# Nanobody swaps at a helical site on adenosylmethionine decarboxylase

A helix-borne phenylalanine marks this site on adenosylmethionine decarboxylase from Bacteroidota, sharing the surface with leucines, glutamates and histidines. The binder is a 125-residue nanobody. All structures and effects on binding here are computed predictions, with no laboratory measurement behind them.

Target sequence: MSYQPGKHLIATLNTAHTANLQKYELCKELIDQLIQEHQLQKLGEVYHNFSPAGFTAVVCLSESHLSLHTWPEYGKVNLDIYLSNFQRSNDGAVQQIFDALQSFFVGDIVHSQTIIR

Starting binder: EVQLVESGGGVVQPGRSLRLSCAASGFKLYLLPNHWVRQAPGKGLEWIGNINSAGETKYNPSLKSLVTISRDDSTNTLYLQMNSLRAEDTAIYYCARVYGSSSSEYIGLRYFDSWGKGTLVTVSS

Computed backbone of the complex, before any changes:
């Protein structure tokens, strides 16, 4: 079986709605829902709330990873989503997870790049 | 399991008002945008509007003065208030969850994997 490249989406969002950038708890709720809905397996995670505001997260998946970092003082979110295509195609899931996070943050794309790796 | 169940339809006289409900289970409405769409007999889907995670609403311009969308986070229920109903408002009304912040014009055809069986509204004298 040959190596199958996967989709790695890197993006920065801008938002005027900073409430969801402050603490990770709601974002974690959404990410856990998305993991379940896309039948992904979570192997581990770190979520950290900064003082007074902002958070960072890394989620380790059996099919790669998801990470994000919020900057409430600038209205910015940095996102990183990589899913492998080993036993199934996950390119659609990468886009759907990104779309959900963009909607959660009420964000506009400042920069986005997709890498096949 | 994600489920959406519409209710509140029925037969109403022209000029009256009606409020539809959509009870959600298996996810929280406040995490993602949720939409109302309708389908009149023999017609395609028509987008009515949505409410996003921040509570902001957007509406189909042709319906904007006639409808209001709201959300009750404590009961995880989406509402559609319709006023000054007319015969052309006769339709099956659906609520739906759609991933993303996509354009209102294309909501029903993309990422539309969670919606209910609908509730029939008949506007008749």

Numbering runs sequentially along each chain, without an antibody scheme. Initially, binder Leu31 in CDR1 rests on that phenylalanine, target Phe104. CDR2 reaches target His17, and in CDR3, binder Arg97 and Tyr99 meet target Glu37. Each variant is built on the template, the best design so far.

## Variant 1: F27Y and S53I

In summary, F27Y with S53I is a large predicted setback. Binder position 27 lies against target Gln33 with either ring. In CDR2, Ile53 keeps serine's contact with target Phe104 but drops its hydrogen bonds to the Ser103 and Phe104 backbone, and the loop stops packing against target His17. Isoleucine's bulk may displace CDR2, though neither swap is tested alone. The template stays.

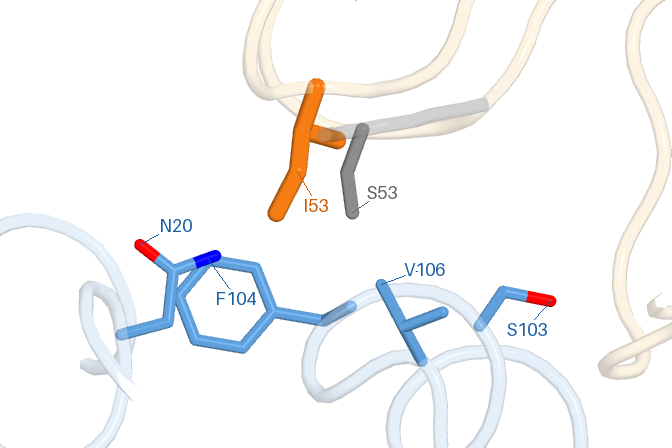
Binder S53I, with the old side chain gray, the new one orange, and target Asn20, Ser103, Phe104 and Val106 blue. Here and below, any dashes link polar atoms that lie close in one sampled model; the description keeps to bonds found in a majority of the models.

## Variant 2: L31G and S101G

Per the model, binding after L31G and S101G moves sharply downward. Binder Leu31 covers target Glu29, Leu30 and Phe104, while Ser101 in CDR3 only grazes the target. The variant cannot be placed reliably and is dropped. Losing leucine's hydrophobic surface is a plausible cause, as is extra loop flexibility.

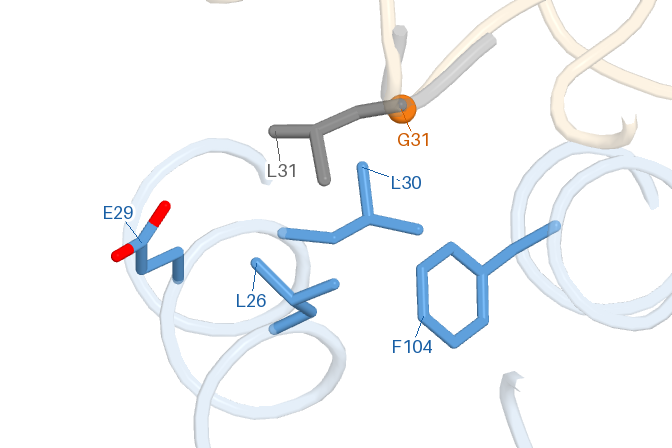
Binder L31G with target Leu26, Glu29, Leu30 and Phe104.

## Variant 3: A54L and Y106P

As for A54L and Y106P, the binder ends up with better predicted binding. In CDR2, Leu54 keeps alanine's contact with target His17 and extends to Val106, while binder Ser53 gains a hydrogen bond to target Asn20. Binder position 106 in CDR3 has no lasting contact before or after. Either added packing or a stiffer loop could be responsible. Both swaps enter the template.

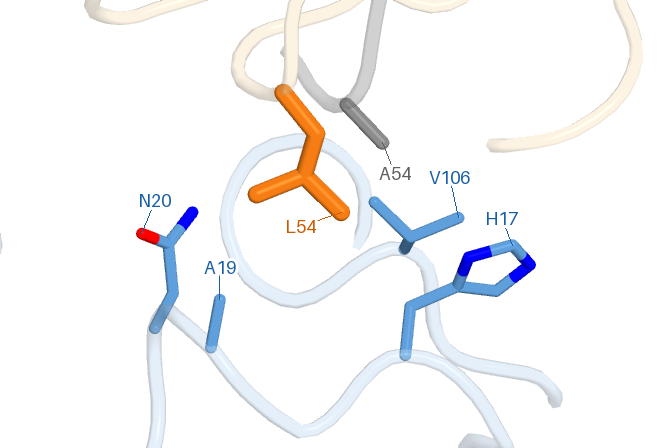
Binder A54L with target His17, Ala19, Asn20 and Val106.

## Variant 4: S53P, L54A and Y111P

Relative to the template, the S53P, L54A and Y111P variant is predicted to bind better. Binder Pro53 trades serine's hydrogen bonds for packing against target Ser103, Phe104 and Val106. The restored Ala54 touches only target His17. In CDR3, Pro111 brushes target Gln96 where tyrosine has no stable contact, and neighboring Phe112 gains target Glu37.

Proline's compact ring may suit the nonpolar patch or steady the loops, but no swap can be singled out. This becomes the template.

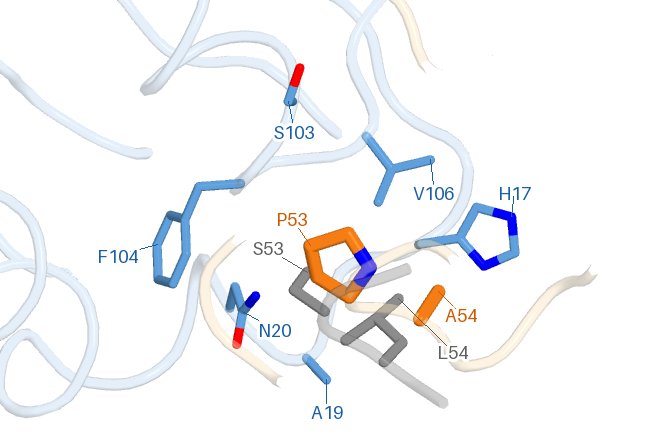
Binder S53P and L54A with target His17, Asn20, Ser103, Phe104 and Val106.

## Variant 5: S101R and F112Y

The S101R and F112Y mutant is expected to bind about as well as the template. In CDR3, Arg101 gives up serine's faint contact with target Ser103, and Tyr112 loses phenylalanine's packing against target Glu37, His38 and Gln96. The contacts do not explain why this costs so little, although that packing may be dispensable. Neither swap is kept.

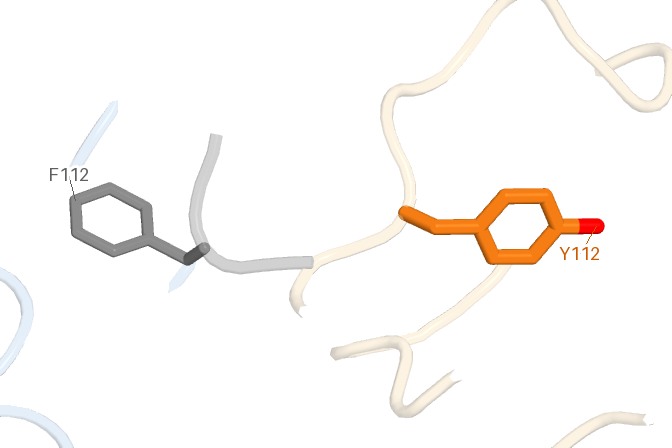
Binder F112Y, with the old binder laid onto the new pose and no target residue near enough to draw.

## Variant 6: Y99N and G100F

With Y99N and G100F, computed binding comes out weaker than the template's. Binder Tyr99 lies across target Leu34, Gln96 and Ala100 and hydrogen-bonds to Glu37. Asn99 instead bonds to the backbone of target Gln96 and Ala100, no longer reaching Leu34 or Glu37. Binder Phe100 retains glycine's backbone bond to target Ser103 but adds no packing. The new polar contacts seem a poor exchange for tyrosine, though Phe100 may share the cost. The template stays.

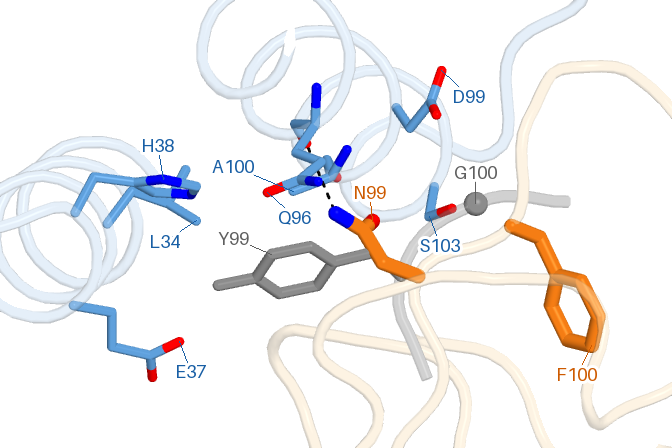
Binder Y99N and G100F with target Leu34, Glu37, Gln96, Ala100 and Ser103.

## Variant 7: P53Q and R97T

The prediction for P53Q with R97T amounts to a major setback. No dependable pose emerges, so the new contacts are unknown. Threonine lacks the charge for binder Arg97's salt bridge to target Glu37, and glutamine puts a flexible polar chain where Pro53 meets target Phe104 and Val106. Either could matter, and both are discarded.

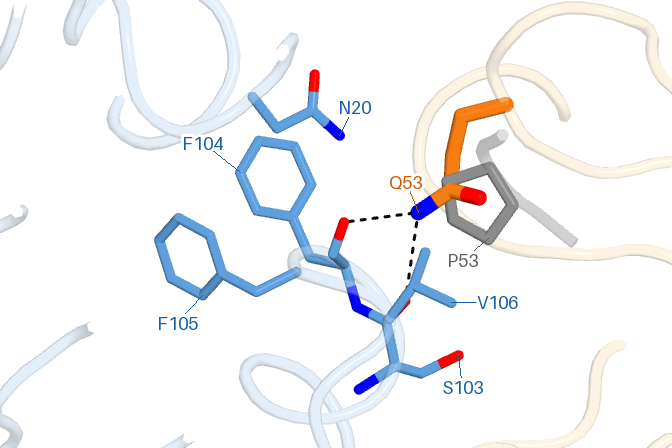
Binder P53Q with target Asn20, Ser103, Phe104, Phe105 and Val106.

## Variant 8: K28G, L31I and E56D

Modelled binding after K28G, L31I and E56D moves downward. Binder Gly28 loses lysine's marginal contact with target Glu29. Ile31 keeps most of leucine's partners but misses target Leu26. In CDR2, Asp56 loses glutamate's hydrogen bond and packing with target His17, perhaps because it is a carbon shorter. Reach may therefore matter even in conservative swaps. The template is unchanged.

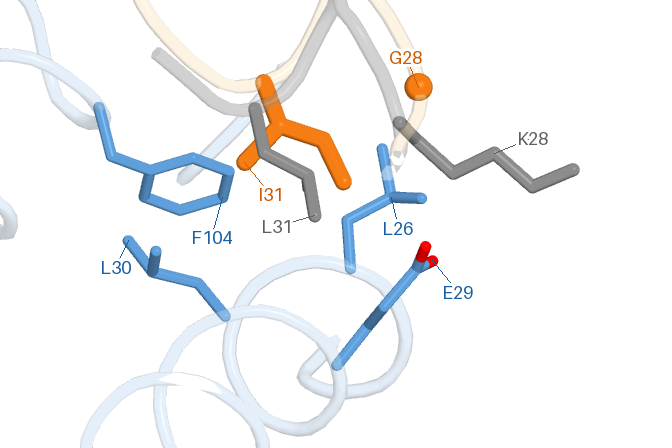
Binder L31I and K28G with target Leu26, Glu29, Leu30 and Phe104.

## Variant 9: A54S and S101G

As for A54S and S101G, predicted binding ends up far worse. Binder Ser54 loses alanine's contact with target His17, while Gly101 exchanges a light touch on target Ser103 for a backbone hydrogen bond to Gln102. Binder Leu31, Pro53 and Phe112 also shed some packing. A hydroxyl at 54 or a looser CDR3 may unsettle the wider interface. Neither swap carries forward.

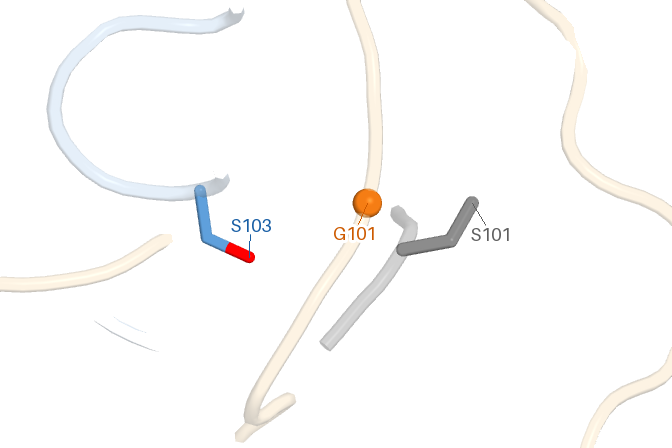
Binder S101G with target Ser103.

## Variant 10: P53T, R97K and Y99A

Against the template, P53T with R97K and Y99A is predicted to bind much worse. Binder Thr53 hydrogen-bonds to the target backbone but loses proline's contact with target Val106. Lys97 preserves the salt bridge to target Glu37. Ala99 touches target Asp99 and Ala100, leaving Leu34, Glu37 and Gln96 behind. As in variant 6, the missing tyrosine is a reasonable suspect, though it is not isolated. The template stays.

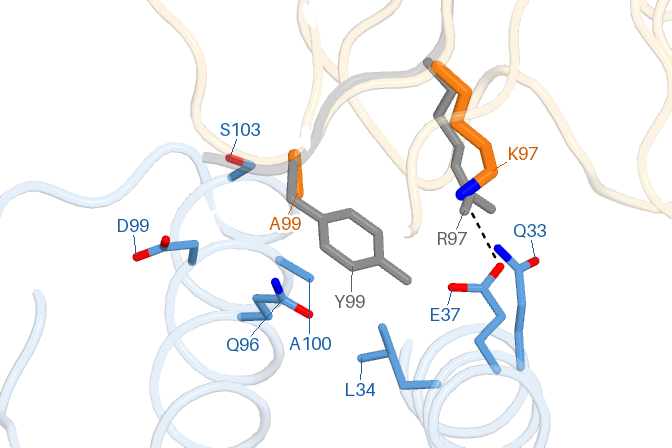
Binder Y99A and R97K with target Gln33, Leu34, Glu37, Gln96, Asp99 and Ala100.

## Variant 11: L31F and Y99R

The L31F and Y99R mutant should, by prediction, bind far less avidly than the template. Its placement is too uncertain for reading contacts. Binder Phe31 may crowd the space leucine fills by target Leu30 and Phe104, while Arg99 would bring a charge to tyrosine's place beside target Leu34 and Ala100. The variant is set aside.

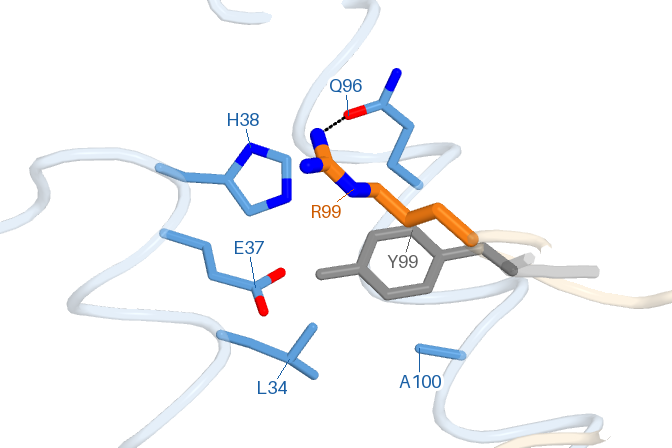
Binder Y99R with target Leu34, Glu37, His38, Gln96 and Ala100.

## Variant 12: Y30A and R97K

With Y30A and R97K, modelled binding comes out weaker. In CDR1, Ala30 loses tyrosine's packing against target Leu26. Binder Lys97 still pairs with target Glu37, and binder Lys28 gains a salt bridge to target Glu29, but Phe27 and Tyr99 each lose packing against the target. Charge pairing apparently fails to offset the lost aromatic contacts, or lysine imperfectly replaces arginine. The template holds.

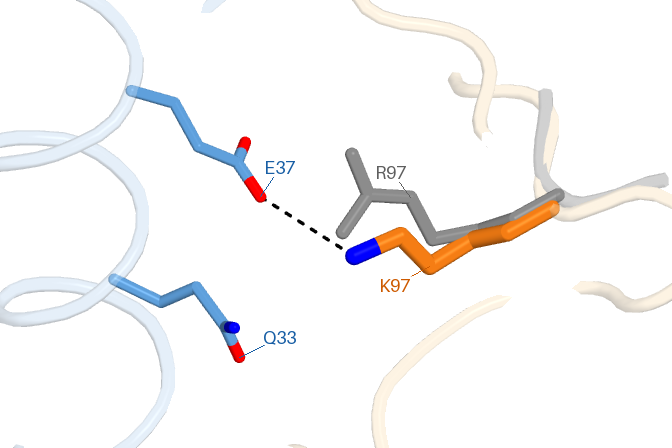
Binder R97K with target Gln33 and Glu37.

## Variant 13: G100S and S103P

In summary, G100S with S103P is a predicted improvement. Binder Ser100 only skims target Ser103, losing glycine's backbone hydrogen bond, and binder position 103 has no persistent contact in either form. Binder Tyr99, however, gains a hydrogen bond to target His38 and a backbone bond to target Ser103, while binder Gly26 loses its bond to target Gln33. The benefit may be indirect, through a reshaped CDR3. Both swaps join the template.

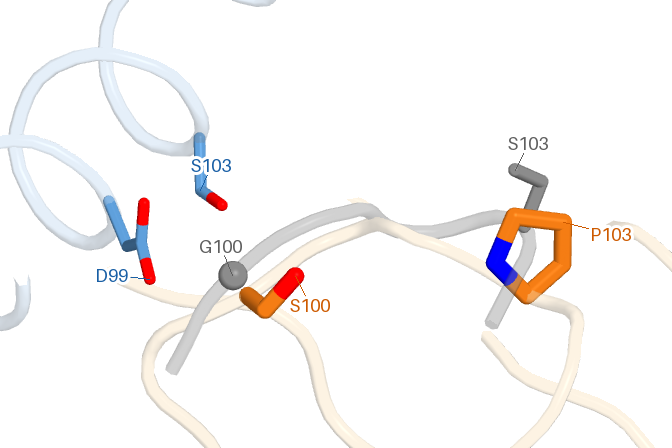
Binder G100S and S103P with target Asp99 and Ser103.

## Variant 14: L31W and P53L

Per the model, binding after L31W and P53L falls steeply. Binder Leu31 and Pro53 both rest against target Phe104, and the variant with larger replacements has no trustworthy pose. Overcrowding around that ring is a plausible inference. Both swaps are dropped.

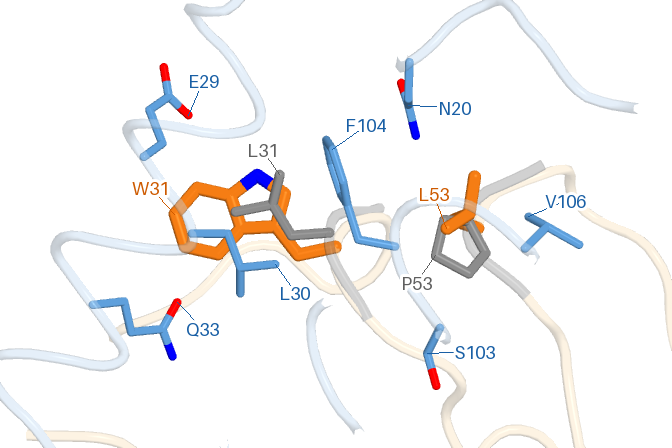
Binder L31W and P53L with target Glu29, Leu30, Ser103, Phe104 and Val106.

## Variant 15: A54V and G108N

As for A54V and G108N, computed binding ends up about where it was. Binder Val54 keeps alanine's contact with target His17 and adds Val106, while position 108 in CDR3 makes no regular contact either way. Since binder Pro53 already covers target Val106, more packing there may offer little. The template stays.

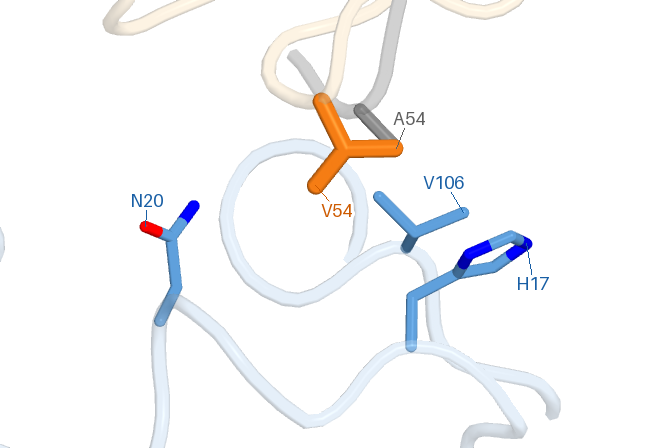
Binder A54V with target His17, Asn20 and Val106.

## Variant 16: R97H and S101L

Relative to the template, R97H with S101L is expected to bind far worse. Binder His97, shorter than arginine and mostly uncharged, loses the salt bridge to target Glu37 and merely grazes Gln33. Binder Leu101 loses serine's backbone and side-chain hydrogen bonds to target Ser103. Packing by binder Leu31 and Phe112 also thins. Either polar loss could drive the decline, and neither swap is kept.

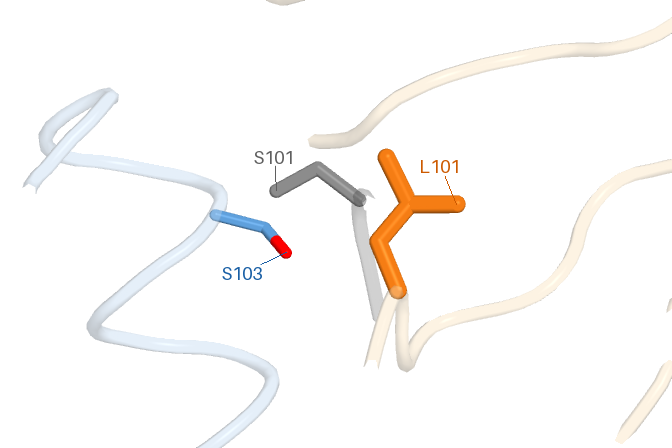
Binder S101L with target Ser103.

## The final design

Variant 13 is the overall best, with a confidently modelled interface and far better predicted binding than the start. It carries S53P, G100S, S103P, Y106P and Y111P.

Final binder: EVQLVESGGGVVQPGRSLRLSCAASGFKLYLLPNHWVRQAPGKGLEWIGNINPAGETKYNPSLKSLVTISRDDSTNTLYLQMNSLRAEDTAIYYCARVYSSSPSEPIGLRPFDSWGKGTLVTVSS

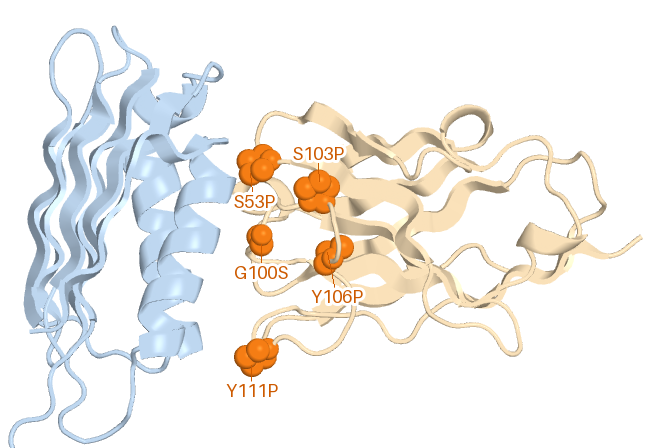
The whole final complex, with the target pale blue, the binder pale orange, and side chains that differ from the start as orange spheres.

## What this target wants

Because every variant combines swaps, preferences at single positions are inferences. Around target Phe104, the predictions favor modestly sized nonpolar side chains: binder Leu31, which also reaches target Leu26 and Leu30, and binder Pro53, which reaches target Val106. Binder Tyr30 and Leu32 extend this packing. Beside target His17, they favor a small nonpolar residue at binder position 54 and glutamate's reach at 56.

At target Glu37, the favored partners are binder Arg97, for its salt bridge, and Tyr99, which combines aromatic packing with hydrogen bonding. Binder Ser101 supplies hydrogen bonds to target Ser103. Every predicted gain also includes a new CDR3 proline with little or no target contact, suggesting that loop shape matters.

The predictions disfavor variants that strip or enlarge binder Leu31, put larger side chains at 53, make 54 polar, or give up Arg97 or Tyr99.